The target was biotin synthase from Aristophania vespae, possibly a single domain of it.

Target sequence: MTRPLLYFAHGWSYDQSFWQPVIKNLAEFSCHYEEAGYFGASPSCKLPQSPYIAIGHSAGVMNLLKRDLSRCVGLISFNGFARFSSDISYPEGITARVLERMMTKLSQNPEDVISSFRRLCGEDPPALPAHFNQERLIAGLQHLIDEDARLSLLGWDKLLVNIVGSTDPLLPSQKGLQHPCSLQEIWQGGHLLPQTHSTRAARLIRDIANDL

Starting minibinder: SDKDLEELAEKFLKAFLKNPEKFQEALDELADQPDFSEEELAKLLRKIAKLGKKWDLDSEEARKLASILAKLYQKYRRRFRRRRRRRRRDDDD

This is the structural model for those sequences.
Amino acid sequence: MTRPLLYFAHGWSYDQSFWQPVIKNLAEFSCHYEEAGYFGASPSCKLPQSPYIAIGHSAGVMNLLKRDLSRCVGLISFNGFARFSSDISYPEGITARVLERMMTKLSQNPEDVISSFRRLCGEDPPALPAHFNQERLIAGLQHLIDEDARLSLLGWDKLLVNIVGSTDPLLPSQKGLQHPCSLQEIWQGGHLLPQTHSTRAARLIRDIANDL
Amino acid sequence: SDKDLEELAEKFLKAFLKNPEKFQEALDELADQPDFSEEELAKLLRKIAKLGKKWDLDSEEARKLASILAKLYQKYRRRFRRRRRRRRRDDDD
Repeated sequence: MTRPLLYFAHGWSYDQSFWQPVIKNLAEFSCHYEEAGYFGASPSCKLPQSPYIAIGHSAGVMNLLKRDLSRCVGLISFNGFARFSSDISYPEGITARVLERMMTKLSQNPEDVISSFRRLCGEDPPALPAHFNQERLIAGLQHLIDEDARLSLLGWDKLLVNIVGSTDPLLPSQKGLQHPCSLQEIWQGGHLLPQTHSTRAARLIRDIANDL
Repeated sequence: SDKDLEELAEKFLKAFLKNPEKFQEALDELADQPDFSEEELAKLLRKIAKLGKKWDLDSEEARKLASILAKLYQKYRRRFRRRRRRRRRDDDD
């Protein structure tokens, strides 16, 4: 069986470079990356036309779930979710007011907002980019308010691997993905598992790819 | 058969659009039948979710359906786990 491609989707406040620690250990694979363009790079969301495993981090999982994944043979989620903001149907989410305040602050001081958010995720000191695309960053927060991929998640019928951080301050361990996952593990860590546990994440991805 | 489950999922989705409370009650009754398995329920819920996307529900309808299906899945996951543990204990006696 031909080895599947790997398609990586980063979360809000990050870019495709997020995956560098993981891909060091995956040189035998053809790796492809989603790019939101938050920091000056050209956006890209072209899914592979050959069979691939999708790997998402945080909001990247929600974004993947909304796509046409007909060629995807498995989905791996690190710190992922299908809905982020609260409403009457999802009271456990983050209130829209918090995200709206962040949007206002982004208009005034994007560096401070990104630095604070990355510290909350566990990146300390944060490695800040030189350029900020405020419009795309604000649109990303609006997407976190509006988007809901829970029906896509519930309808997912292929391999689903859910990796959760035990001390993730953004996603209490029981509120990330609510699905009968093929595999679910709780790792001792926070919101940045692909970076803090990069060797383990690469081994997991390799093992899944070899088992398909 | 998968065709039978798809037809059933369509009936359930239509019921949801008409009266979400009756939809939930009907799923509860189906899940309590002794010949209806956890696997069949999971397949049915997935087919309902897929049809909801295909029917292009508005965002309020989609969120309500997602909330109900997620809660029902967690409810029945706990119920089926309790049934399996009790059967294992009885078999070990």

Nothing was tested at the bench; all structures and effects on binding were a model's predictions.

The first design carried Arg63Tyr/Leu65Ile/Tyr73Ile, all on binder helix 4. Arg63 had formed a salt bridge with target Asp87, hydrogen-bonded to the backbone of Asp146 and rested against Asp148, close to the like charge of target Arg83. Leu65 had touched target Leu151, and Tyr73 target Pro180. The design came out far behind the start in the prediction. It could not be placed reliably on the target, so there were no new contacts to read. Losing the salt bridge was a plausible cause, though either isoleucine could have contributed.

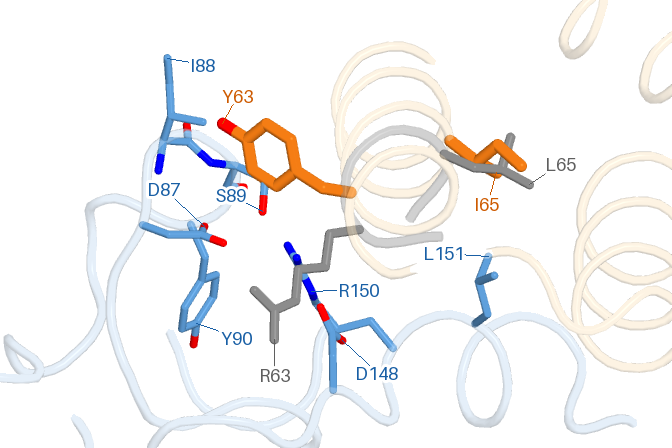
Arg63Tyr/Leu65Ile laid onto the earlier pose, with old side chains gray, new ones orange, and target Asp87, Ser89, Asp148 and Leu151 among the residues in blue. In every panel, a dashed line is a polar contact in that particular model; some don't hold up in repeat predictions, and the text doesn't count them.

Arg46Leu/Ala49Leu/Arg63Trp was also made from the start. On helix 3, Arg46 had lain against target Gly155 and Asp157, and Ala49 against target Leu151 and Leu154; Arg63 had held the bridge to target Asp87. This design ranked far worse, and no dependable binding mode emerged. Tryptophan could not pair with a carboxylate as arginine had, and leucine may have been too large for the space around Ala49, but the effects were not separated.

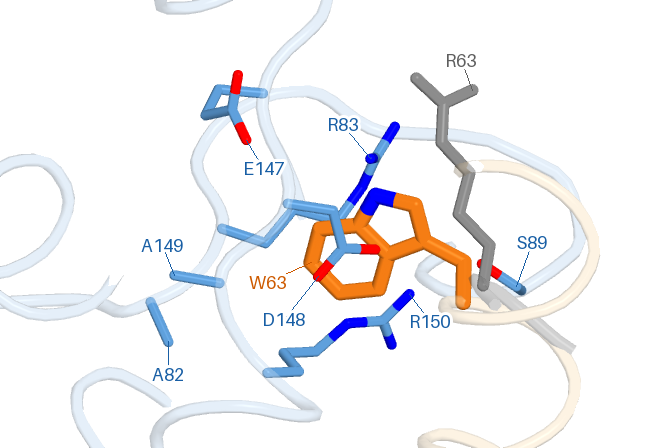
Arg63Trp superimposed on the earlier pose, near target Arg83, Ser89, Asp148 and Arg150.

Next came Lys50His/Leu65Phe. Lys50, on helix 3, had touched target Gly155 and formed a salt bridge with Asp157, while Leu65 had leaned on target Leu151. By the score the result was much inferior to the start, and its position on the target was uncertain. Histidine, shorter than lysine and mostly neutral, was probably a poor partner for the aspartate. The rigid phenyl ring may also have fitted badly against the target leucine.

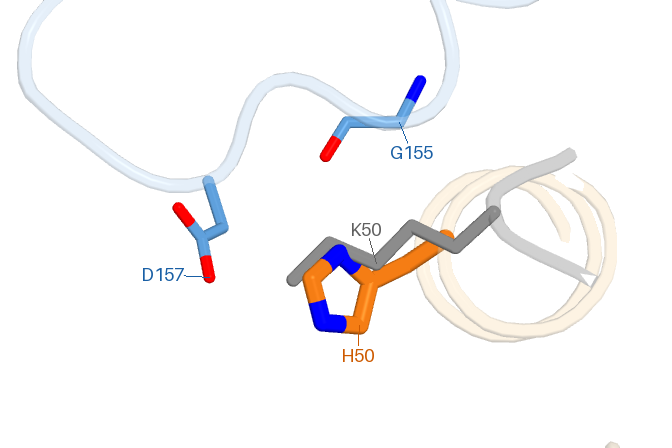
Lys50His beside target Gly155 and Asp157.

Leu57Ser/Asp58Asn altered the binder loop between helices 3 and 4, where neither residue had kept a steady contact with the target. It ranked better than the start and became the working design. Ser57 now sat against target Asp148, and Asn58 grazed target Asp146. The loop faced an acidic run of the target, Asp146, Glu147 and Asp148, so removing a negative charge may have eased repulsion, and a small polar serine may have suited that surface better than leucine. Either change could have supplied the gain.

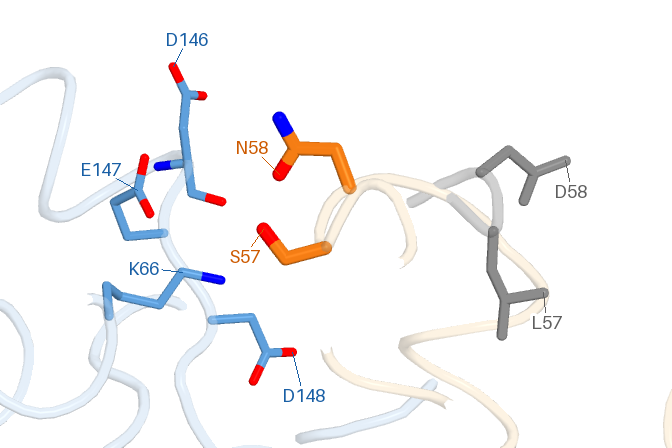
Leu57Ser/Asp58Asn, with the old binder laid onto the new pose, near target Lys66, Asp146, Glu147 and Asp148.

Arg63Lys/Tyr73Ala was added on that background. Arg63 had still been paired with target Asp87 near target Arg83, and the Tyr73 ring had met target Pro180. The prediction put this design ahead, and both changes were kept. Lys63 preserved the salt bridge and remained near target Arg83, while Ala73 still touched the proline. The binder shifted on the target, bringing its Phe80 against Pro180 as well. Trimming the tyrosine may have let helix 4 settle differently while lysine maintained the charge pair, though neither change was tried alone.

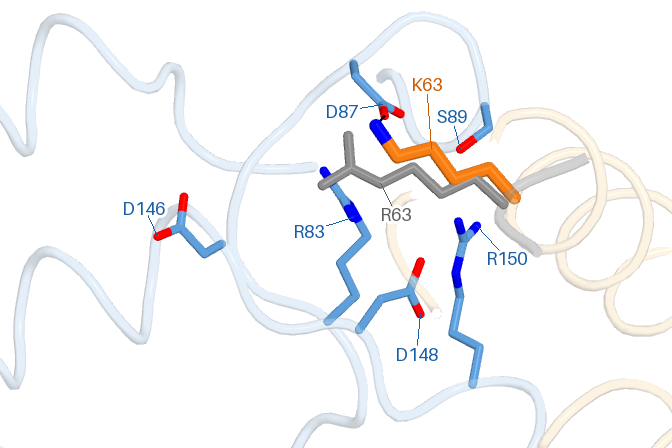
Arg63Lys among target Arg83, Asp87, Ser89, Asp146, Asp148 and Arg150.

The following design was Lys53Arg/Leu65Tyr. Lys53, on helix 3, had contacted target Ser152, and Leu65 the neighbouring target Leu151. It fell far behind the working design in the prediction, with no trustworthy placement. Arginine kept the charge but added bulk, and tyrosine brought a large ring and a hydroxyl to a nonpolar contact. Crowding against the target helix was one possible explanation.

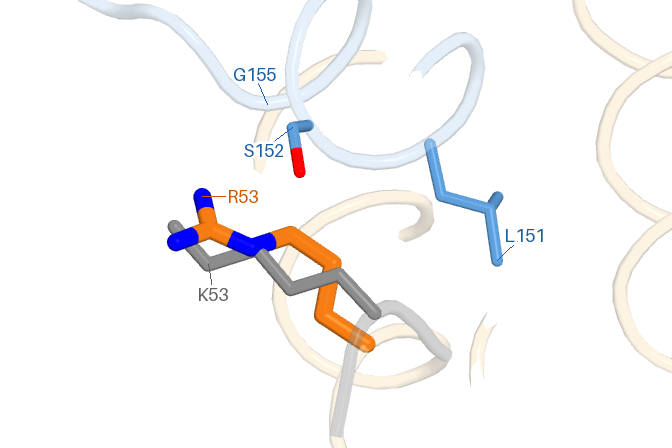
Lys53Arg with target Leu151, Ser152 and Gly155.

Lys53Val/Arg77His replaced two long, positive side chains. Lys53 had rested on target Ser152, and Arg77, farther along helix 4, on target Gln184. The pair proved superior by the score and entered the working design. Val53 touched both target Leu151 and Ser152. His77 lay against target Pro180, which binder Phe80 no longer reached. A compact valine plausibly extended the hydrophobic cover over the leucine, and the flat histidine ring may have suited the proline ring; their shares of the gain were unknown.

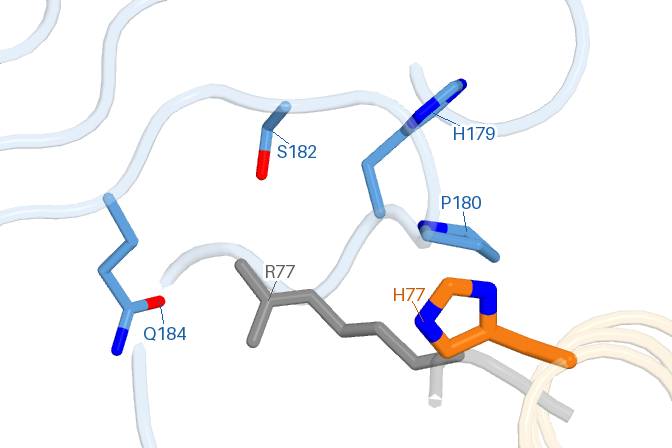
Arg77His near target His179, Pro180, Ser182 and Gln184.

In Lys11Arg/Ala70Gln/Arg79Lys, only Ala70 on helix 4 had held a steady contact, with target Leu154. Lys11 on helix 1 and Arg79 on helix 4 had held none. The design ranked better, and all three changes were carried forward. Gln70 reached target Gln178, as did binder Gln74, and binder Leu69 took up contact with target Leu154. Binder Lys63 was no longer close to target Arg83. In exchange, Val53 left target Ser152, and Ser57 lost a hydrogen bond to target Glu147. Since Arg11 and Lys79 stayed out of steady contact, the longer, polar Gln70 seemed the likeliest contributor, but it was not isolated.

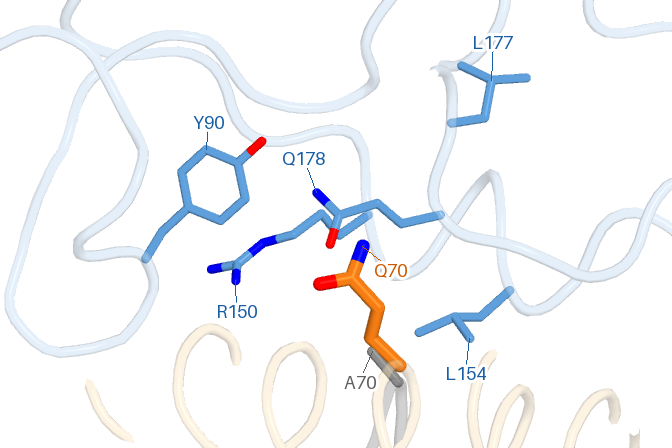
Ala70Gln with target Tyr90, Arg150, Leu154, Leu177 and Gln178.

Val53Met/Ala73Met/His77Arg followed. Val53 had covered target Leu151, and Ala73 and His77 had both met target Pro180. This combination ranked far worse than the working design. Met53 touched target Leu151 and Ser152, Met73 target Leu154 and Pro180, and Arg77 the same proline. Binder Ser57 gained a hydrogen bond to target Lys66, while Gln74 lost target Gln178. The contacts did not readily explain so large a drop. Longer side chains may have fitted less comfortably despite touching more of the target.

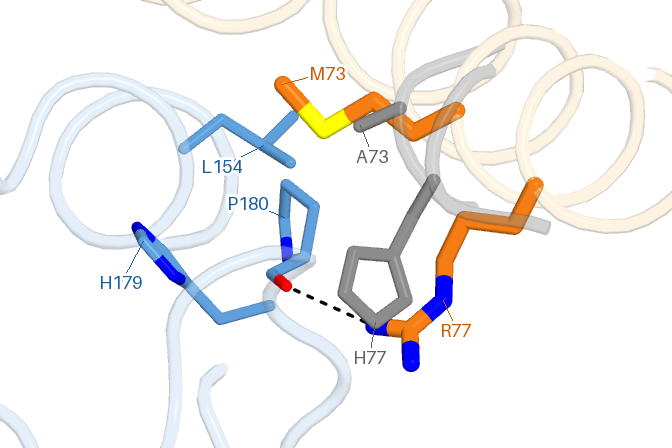
Ala73Met/His77Arg beside target Leu154, His179 and Pro180.

Leu65Phe/Leu69Phe exchanged two helix 4 leucines that had lain against target Leu151 and Leu154, respectively. It was inferior by a wide margin in the score, and the model found no convincing arrangement of the complex. Both positions stayed hydrophobic, which pointed to size or shape as the problem. Every design that replaced Leu65 had lost a reliable placement, although each also carried another change.

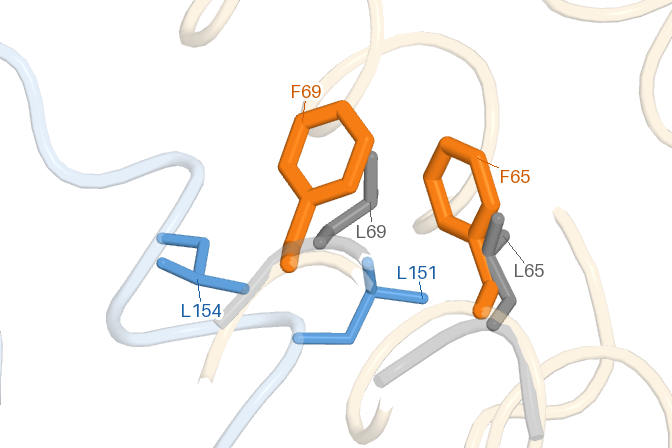
Leu65Phe/Leu69Phe with target Leu151 and Leu154.

Ala49Pro/Lys63Tyr was then tried. Ala49 had nestled against target Leu151 and Leu154, and Lys63 had bridged to target Asp87. In the prediction it finished far behind the working design, without a well-defined binding mode. Proline, lacking a backbone amide hydrogen, may have distorted helix 3, and tyrosine removed the charge needed for the bridge. Either could have been enough.

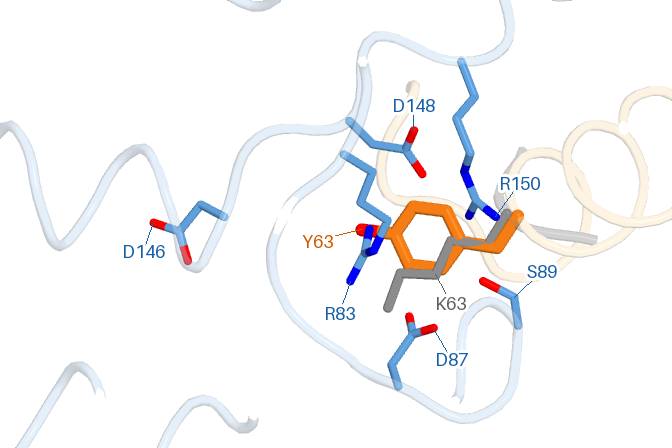
Lys63Tyr near target Arg83, Asp87, Ser89, Asp146, Asp148 and Arg150.

Lys63Asn/His77Met changed the partner of target Asp87 and one of the residues resting on target Pro180. The design ranked much worse. Asn63 made no salt bridge and only brushed target Arg83, Asp87, Ser89, Asp148 and Arg150. Met77 spread across target Gln178, His179 and Pro180. Binder Gln70 and Gln74 gained hydrogen bonds to target Arg150 and Gln178, respectively, while Leu69 came off target Leu154. The added contacts apparently did not make up for the lost charge pair and leucine packing.

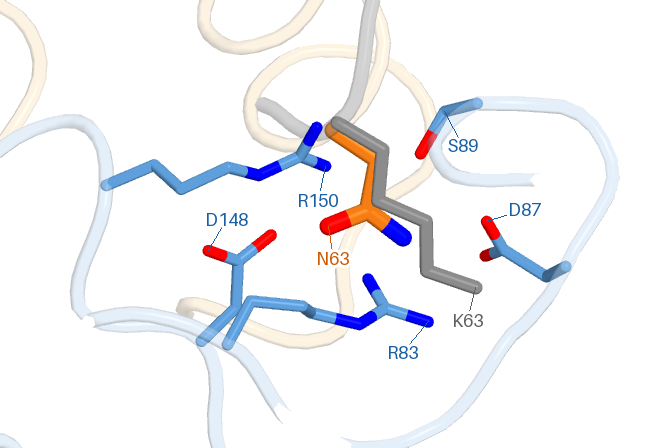
Lys63Asn among target Arg83, Asp87, Ser89, Asp148 and Arg150.

Another design combined Asn58Tyr/Ala73His. Asn58 had only skimmed target Asp146, and Ala73 had sat against target Pro180. It came out behind the working design in the prediction, though less severely than the preceding design. Tyr58 made fuller contact with the aspartate, and His73 kept the proline. Binder Leu69 lost target Leu154, and Gln70 and Gln74 stopped packing against target Gln178, although Gln74 now hydrogen-bonded to it. Lys63 again lay near target Arg83. A larger residue at position 73 may have disturbed the seating of helix 4, but an effect of the loop tyrosine could not be excluded.

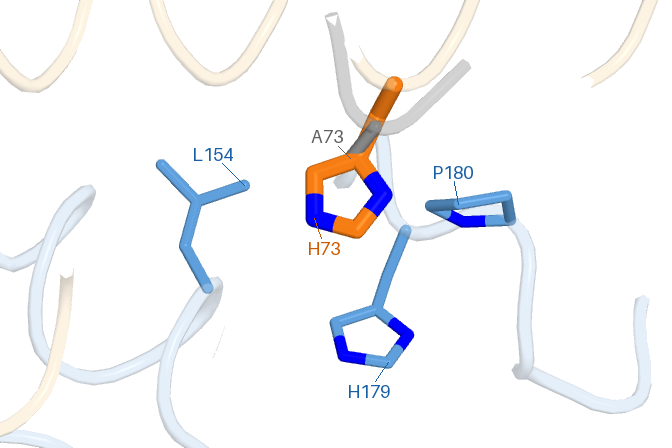
Ala73His with target Leu154, His179 and Pro180.

Lys63Glu/Ala66Ser altered two residues a turn apart on helix 4. Lys63 had paired with target Asp87, and Ala66 had been tucked against target Arg150 and Leu151. The score judged it far inferior to the working design. Glu63 put a negative charge beside the aspartate, while Ser66 kept both of the alanine's neighbours. Binder Leu69 lost target Leu154, and Gln70 lost target Gln178. Turning attraction into repulsion was the simplest explanation, with a possible further cost from a hydroxyl beside the target leucine.

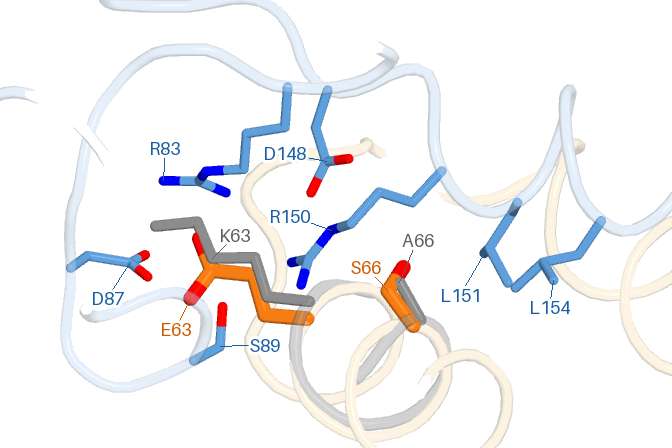
Lys63Glu/Ala66Ser near target Arg83, Asp87, Arg150, Leu151 and Leu154.

Arg46Lys/Ser57Tyr paired a helix 3 change with a loop change. Arg46 had lain along target Gly155 and Asp157, and Ser57 had made glancing contact with target Lys66, Glu147 and Asp148. It ranked far worse, leaving the working design unchanged. Lys46 only grazed the target stretch from Leu154 to Asp157. Tyr57 leaned on target Lys66 and hydrogen-bonded to target Ser152, and binder Lys63 moved near target Arg83. Lysine may have lacked the reach and broad end that let arginine pack, or the bulky tyrosine may have nudged the binder out of position.

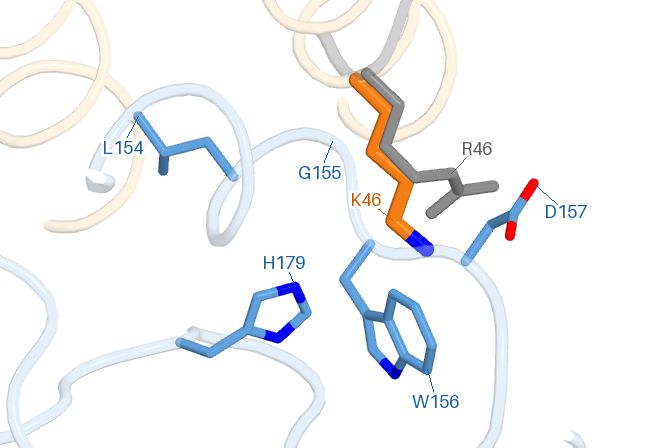
Arg46Lys beside target Leu154, Gly155, Trp156, Asp157 and His179.

The best design overall was the one reached with Lys11Arg/Ala70Gln/Arg79Lys, which also retained Leu57Ser/Asp58Asn, Arg63Lys/Tyr73Ala and Lys53Val/Arg77His. It ranked far better than the start, and its interface was predicted with confidence.

Final minibinder: SDKDLEELAERFLKAFLKNPEKFQEALDELADQPDFSEEELAKLLRKIAKLGVKWDSNSEEAKKLASILQKLAQKYHRKFRRRRRRRRRDDDD

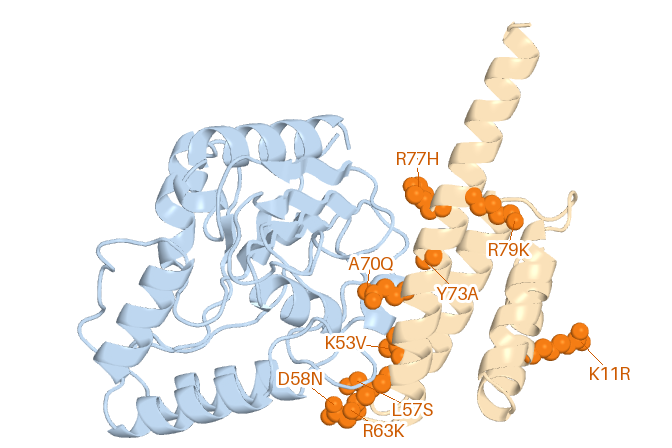
The whole final complex, with the target pale blue, the binder pale orange and side chains that differ from the start as orange spheres.

The predictions favored a binder that covered target Leu151 and Leu154 with small or medium aliphatic side chains: Ala49 and Val53 from helix 3, and Leu65, Ala66 and Leu69 from helix 4. Around that patch they favored positive partners for two target aspartates, Lys50 for Asp157 and lysine or arginine at position 63 for Asp87, with binder Arg46 lying along target Gly155 and Asp157. Binder Ser67 hydrogen-bonded to the backbone of target Ser89 but was never varied. Farther along helix 4, the preferred arrangement set Gln70 and Gln74 against target Gln178, and a small Ala73 and the His77 ring against target Pro180. In the binder loop facing the target's acidic run, modest, neutral, polar residues at positions 57 and 58 fared best.

The predictions disfavored designs with a neutral or negative residue at binder position 63, histidine at 50, aromatic rings at 65 or 69, isoleucine at 65, leucine or proline at 49, or a replacement for Arg46. They also went against longer side chains in place of Val53, Ala73 or His77, and tyrosine in the loop. Because every change was made alongside others, these preferences were inferred from combinations, with the most repeated support for keeping a positive charge at position 63 and leucine at position 65.